The target is a DUF3168 domain-containing protein, or possibly one domain of it, with the sequence: MKIGAAALQKALFEALKNDGELIETLGGERVYDHVPARTPFPYVTLGETMCRDWSTASEEGGEHFLNIQIWARESGRKRVLDIAAKIAMRLDEKPVEIEGHRLVNLMLTEVLARNTDGLGSYLGTMRYRAVTEPA

The starting design is an 88-residue helical minibinder: NENEPVSLDELRRLLEEFERVLEEFRRSGGDPELSERLRELIKRINELGSRHNRQNLELSDEAQEFNRRFGDAVFDFARERREFERQR

Predicted structure:
Amino acid sequence: MKIGAAALQKALFEALKNDGELIETLGGERVYDHVPARTPFPYVTLGETMCRDWSTASEEGGEHFLNIQIWARESGRKRVLDIAAKIAMRLDEKPVEIEGHRLVNLMLTEVLARNTDGLGSYLGTMRYRAVTEPA
Amino acid sequence: NENEPVSLDELRRLLEEFERVLEEFRRSGGDPELSERLRELIKRINELGSRHNRQNLELSDEAQEFNRRFGDAVFDFARERREFERQR
Repeated sequence: MKIGAAALQKALFEALKNDGELIETLGGERVYDHVPARTPFPYVTLGETMCRDWSTASEEGGEHFLNIQIWARESGRKRVLDIAAKIAMRLDEKPVEIEGHRLVNLMLTEVLARNTDGLGSYLGTMRYRAVTEPA
Repeated sequence: NENEPVSLDELRRLLEEFERVLEEFRRSGGDPELSERLRELIKRINELGSRHNRQNLELSDEAQEFNRRFGDAVFDFARERREFERQR
């Protein structure tokens, strides 16, 4: 059973997709869980959540490990870190409200930026750890 | 205060306080007042830790270790609180 993982992913997706500063930085509402073909750079994807249930079969608390990917070209490393800063600010600025659950902690644990094609395209990865419990 | 640097030493001191209160919480069998104190410490550490992370996006090894240790402590608290509540 997913212990609030779907609700958390939905909440994160909506928070990022609707953030005005991130939209401006990306040049559009370019936050996806499934990327359309030929999507222009830059864009952000929200990966699947890996979660661990600390309880039995009921919807109780959980631990979630999630990734946010940032795809950029042209000044790609700097662009990735700039977008990462906007994402981090949004997730820190306002509570992420999860239907039926309380977010106990949401913490950025790692940011990586790597060149993916040897030409200037970069992939940023932001890793978050979340703990949730029933509301 | 967004521009004020957040030291990792201050964050570590808060985590040490969190860990001490968590031990007391365990010994008390889940005292609700200690539970509230732990929630308050989580809020404080999150506020300062988030600022530190925004100021230092490519986290040092020390910051990554802090985050792992804090995350483990928060996970333990949340799980143990629920276990104590079931025993009531």

The site spans a helical face of the target, from R77 to D92, the strand residues running from R102 to A113, and an adjoining patch around W54, E63, R129 and E133. Every structure and binding effect described here is a computational prediction rather than a measurement. Each candidate carries substitutions in the template, the best binder so far.

The N53I/F70Y candidate is set against the starting design, and its predicted binding is superior. In the binder's second helix, N53 only grazes the target's L108, whereas isoleucine lies along L108 to V111 in a shifted pose. Y70, in the third helix, keeps phenylalanine's contact with the target's M107. Wider nonpolar coverage of the strand may explain the gain, though neither substitution is isolated. Both enter the template.

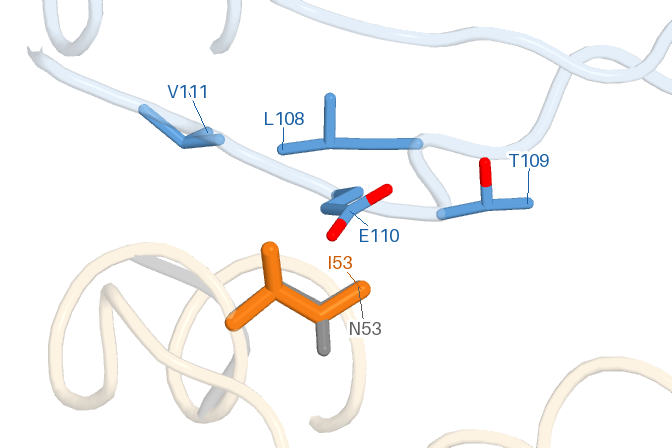
N53I against the target's L108 to V111, with the old binder overlaid on the new pose; old side chains are gray, new ones orange and target residues blue. Throughout, dashed lines are the polar contacts of just the one model drawn; the text goes by what most predictions agree on, which may be fewer bonds.

The binder with N46S/I53M/N67Y/Y70N is expected to bind far less avidly than the template. No reliable pose emerges. The replaced residues hydrogen-bond to the target's N105 and T109 and cover M107 to V111, so several supports along one strand change together.

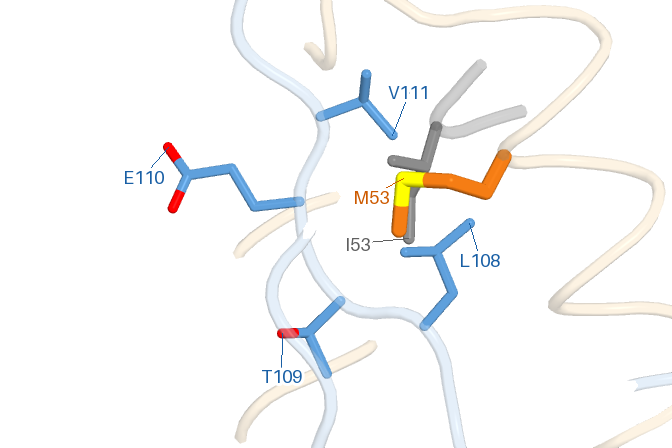
I53M beside the target's L108 to V111.

For F75Y/R82H, both in the third helix, the predicted verdict is a large loss. Tyrosine keeps the target's W54 and E63 but loses V131. Histidine rests on W54, giving up arginine's salt bridge to E133 and hydrogen bond to the P134 backbone. Either change could contribute.

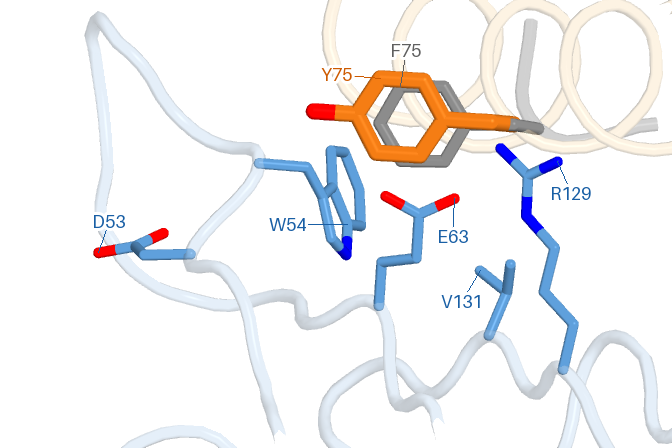
F75Y among the target's W54, E63, R129 and V131.

Compared with the template, R79E/R81W is far inferior in modelled binding. Glutamate still touches the target's W54, but cannot offer the cation that an aromatic ring favors. Tryptophan removes a possible repulsion from the target's R102, along with a salt bridge to E133. Losing positive charge from this end of the third helix may be the cost.

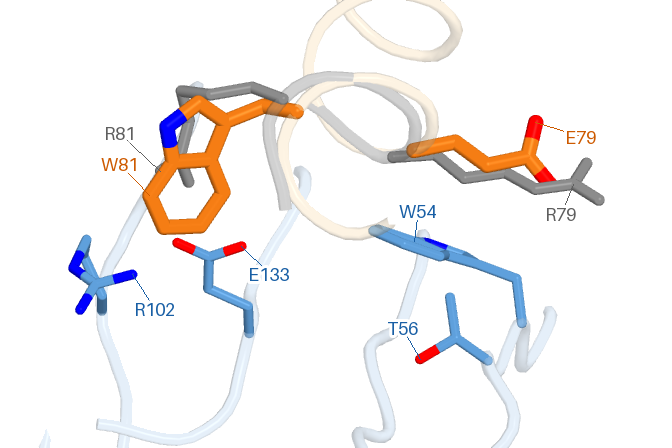
R79E and R81W near the target's W54, R102 and E133.

With I53N/N67Y, the binder should bind much more weakly, according to the prediction. The restored asparagine hydrogen-bonds to the target's L108 backbone but leaves T109 to V111 uncovered. Tyrosine, in the third helix, trades a hydrogen bond to the T109 backbone for packing on M107 and T109. The pose shifts, and these new contacts apparently fail to compensate.

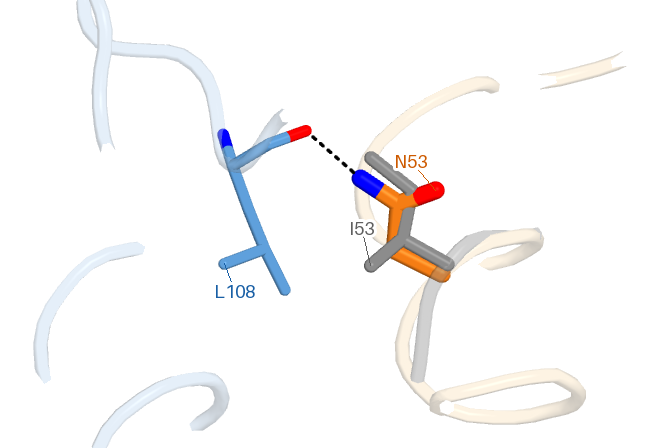
I53N at the target's L108, with the old binder overlaid on the new pose.

S50D/R54K/R68K/D72T is computed to be a heavy loss, with no dependable pose. Aspartate replaces a second-helix serine that hydrogen-bonds to the target's D92, potentially bringing two acids together. Threonine removes the third helix's salt bridge to the target's R129. The two lysines conserve charge, but their effects cannot be separated.

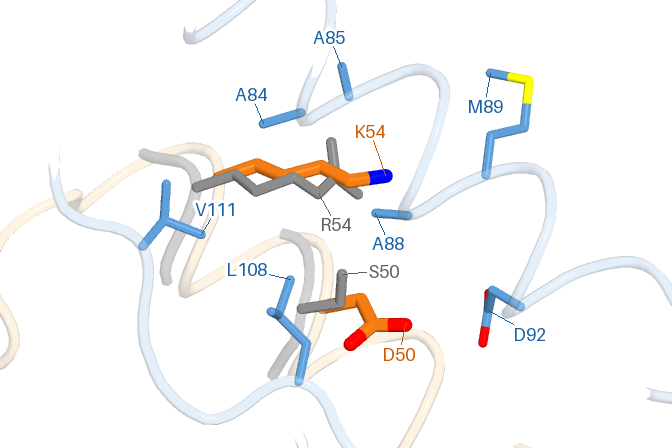
S50D and R54K near the target's A85, A88, D92 and L108.

Set against the template, I53S/Y70N/G71M/R79S has far poorer predicted binding. Its placement is uncertain. Small polar residues replace those covering the target's L108 to V111, M107 and W54, while methionine adds bulk where glycine skims M107 and R129. Lost packing and crowding are both plausible.

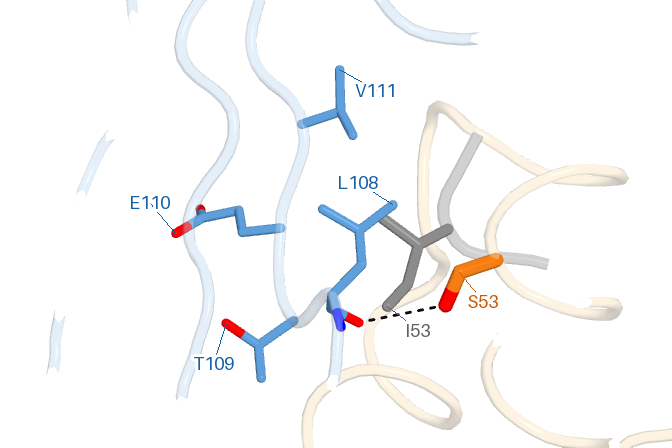
I53S beside the target's L108 to V111.

The I53T/L57I/G71P/R82M binder is expected to bind about as avidly as the template, which is retained. Threonine, branched like isoleucine, keeps the target's L108 to E110 and adds a backbone hydrogen bond. In the binder's loop, I57 preserves contact with the target's L81 and V111. Proline meets R129, and methionine settles on W54 in place of E133, suggesting that arginine's salt bridge there is dispensable.

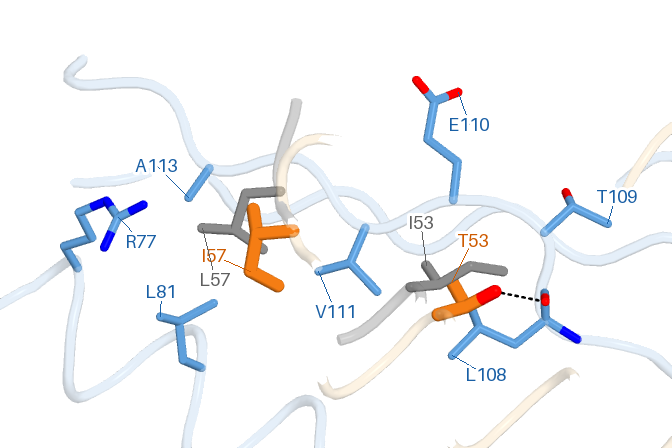
I53T and L57I near the target's L81 and L108 to V111.

The predicted verdict on L57F/F75W/R79E/R86I is a large loss. The bigger rings keep their predecessors' partners, so extra bulk offers no evident rescue. Glutamate leaves the target's W54, and isoleucine, late in the third helix, forfeits a hydrogen bond to the S58 backbone. R79E again accompanies a steep decline, although never alone.

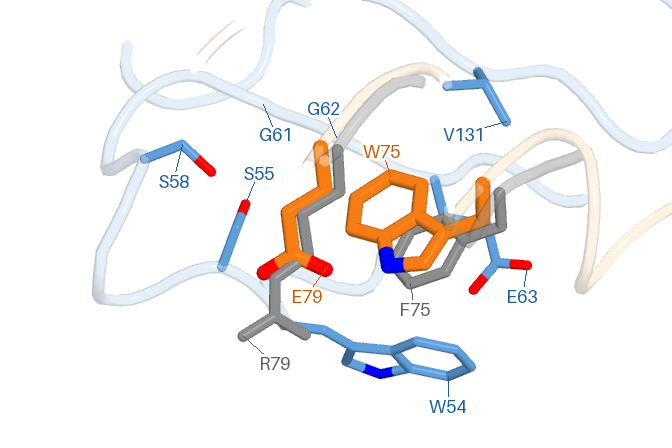
F75W and R79E around the target's W54, S55, S58, E63 and V131.

Modelled binding of Y70E/R82E is far inferior to the template's, and no convincing pose forms. One acid replaces the ring on the target's hydrophobic M107, and another reverses the charge facing E133. Both are plausible mismatches.

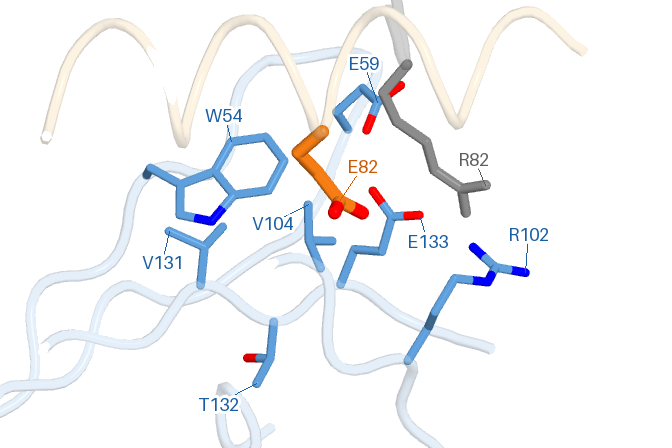
R82E near the target's W54 and E133, with the candidate overlaid on the template's pose.

The binder carrying I53M/L59F is predicted to bind less avidly. In the loop, phenylalanine extends leucine's contact with the target's E110 to L108 and T109, but methionine barely reaches L108. A compact, branched residue may suit position 53 better than a long, flexible one.

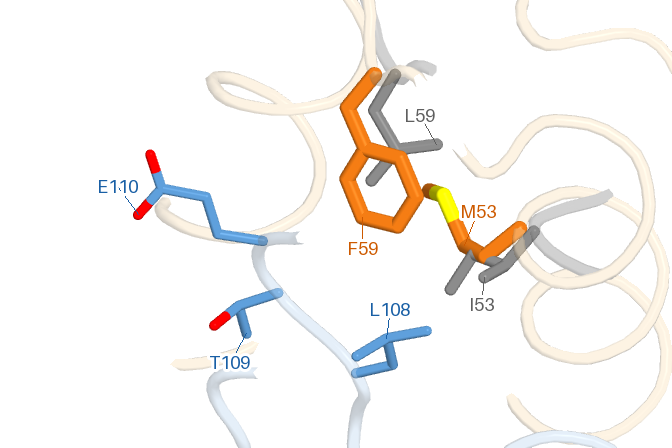
I53M and L59F along the target's L108 to E110, with the old binder overlaid on the new pose.

R39F/Q64K registers as a predicted gain, and both substitutions are carried forward. Neither original residue holds a steady contact. Phenylalanine, in the second helix, only brushes the target's V104, and lysine, in the third, finds no stable partner in this model. The contacts do not explain the improvement.

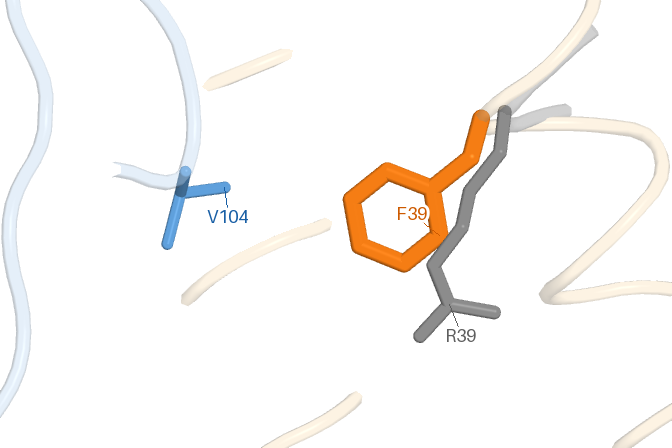
R39F near the target's V104.

Against this updated template, R12F/I45L/S50R/N67V shows superior computed binding. Where serine hydrogen-bonds to the target's D92, arginine forms a salt bridge, packs against M107 and hydrogen-bonds to the L106 backbone. Valine exchanges a hydrogen bond for packing on T109. As the pose shifts, the binder's R54 also pairs with D92, while I53 releases T109 to V111. Positions 12 and 45, in the first and second helices, stay off the interface. R50 is the likeliest contributor, but all four substitutions enter the template together.

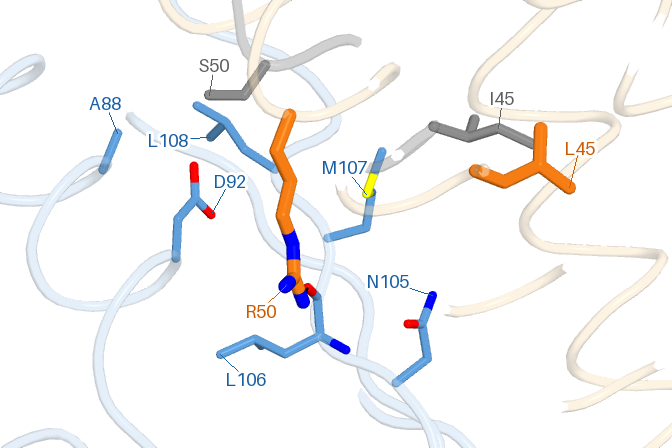
S50R and I45L, with the target's D92 and N105 to L108.

L57K/V74A is expected to bind far less avidly than the template. Lysine abandons leucine's nonpolar contacts with the target's A84, A85 and V111 and approaches the like-charged R77. Alanine, in the third helix, scarcely reaches N105, which valine packs against. The pose shifts and R50 loses its hold on L106 and M107, consistent with a disturbance beyond the substituted sites.

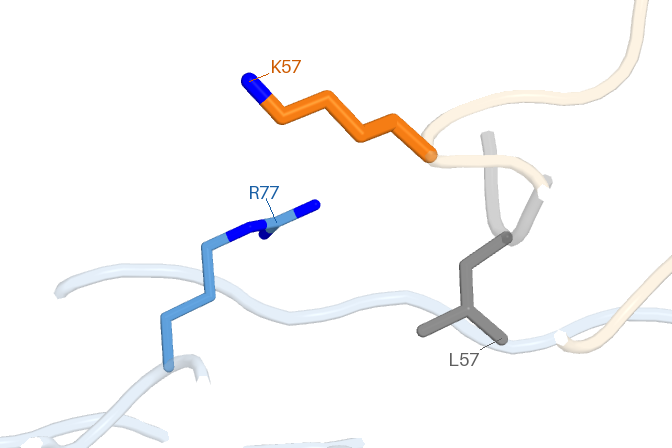
L57K near the target's R77, with the old binder overlaid on the new pose.

For F75R/E83D the predicted verdict is neutral, and the template stands. Arginine keeps phenylalanine's packing on the target's W54 and E63 and adds a salt bridge to E63, perhaps offset by the nearby R129. Neither acid at position 83, late in the third helix, makes steady contact.

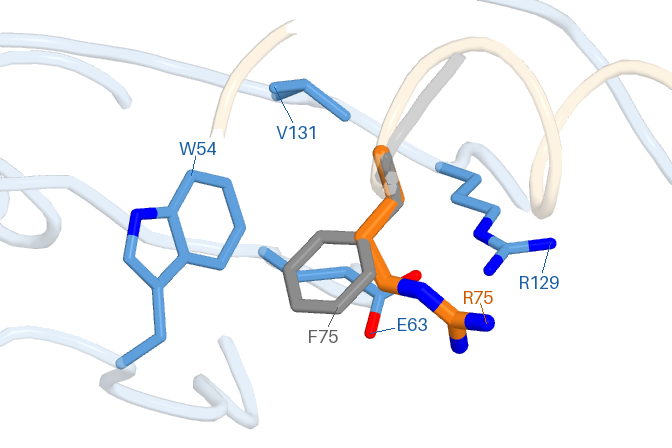
F75R among the target's W54, E63, R129 and V131.

The V67M/E83R candidate proves inferior to the template in predicted binding. Methionine touches the target's M107 as well as T109, and arginine gains a salt bridge to the target's E59. These added contacts do not account for the decline.

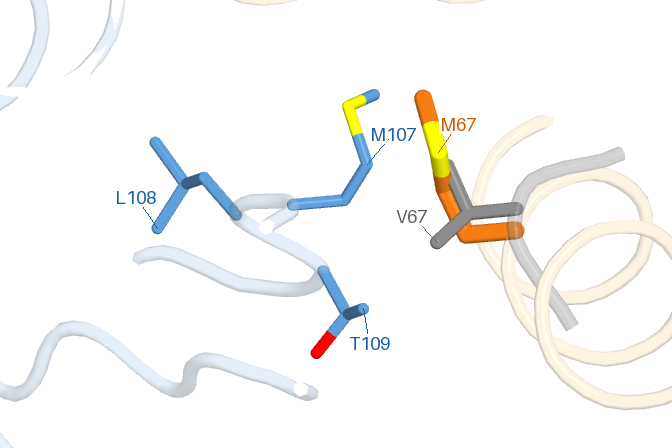
V67M over the target's M107 to T109.

The binder with E58I/R82Q should, by prediction, bind about as avidly as the template, and is not adopted. In the loop, isoleucine trades a salt bridge to the target's R77 and contact with L81 for packing on V111. Glutamine exchanges contacts with W54 and P134 for a hydrogen bond to E133. Both positions seem adaptable, unless their effects cancel.

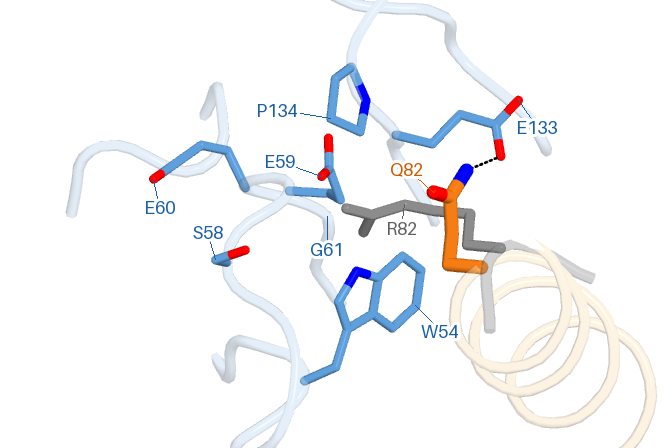
R82Q near the target's W54, E133 and P134.

The best design overall carries R12F/R39F/I45L/S50R/N53I/Q64K/N67V/F70Y. Its modelled interface is confident, and its predicted binding far exceeds that of the start. Its sequence is: NENEPVSLDELFRLLEEFERVLEEFRRSGGDPELSERLFELIKRLNELGRRHIRQNLELSDEAKEFVRRYGDAVFDFARERREFERQR

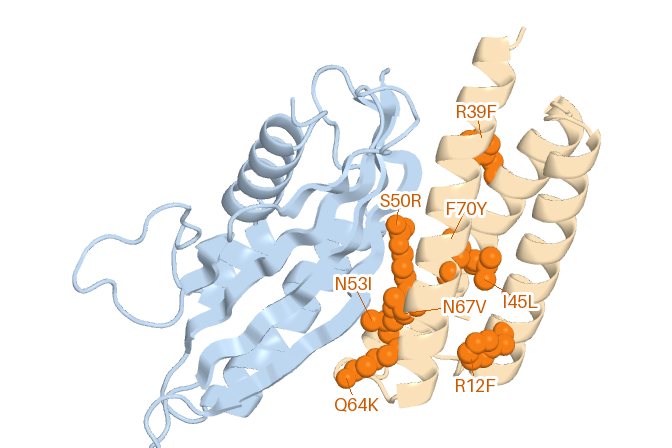
The final complex, with the target pale blue, the binder pale orange and side chains that differ from the start as orange spheres.

The predictions favor a binder that combines nonpolar cover of the target's strand with complementary charges around it, although grouped substitutions leave each preference an inference. Binder positions 53 and 67 suit compact, branched side chains over L108 and T109, position 70 an aromatic ring on M107, and position 57 an aliphatic residue against A84, A85 and V111. The binder's N46 and V74 hold N105. Arginines at 50 and 54 meet the target's D92, while the binder's K64, D72 and R81 pair with E110, R129 and E133 in the final model. Beside the target's W54, the favored residues are phenylalanine or arginine at 75 and arginine at 79, with methionine or glutamine tolerated at 82.

The predictions disfavor candidates with acids at binder positions 50, 70, 79 or 82, lysine at 57, or asparagine, serine or methionine at 53. Larger rings at 57 and 75 and bulkier residues at 67 appear only in poorer candidates, so additional contact alone is no assurance of stronger predicted binding.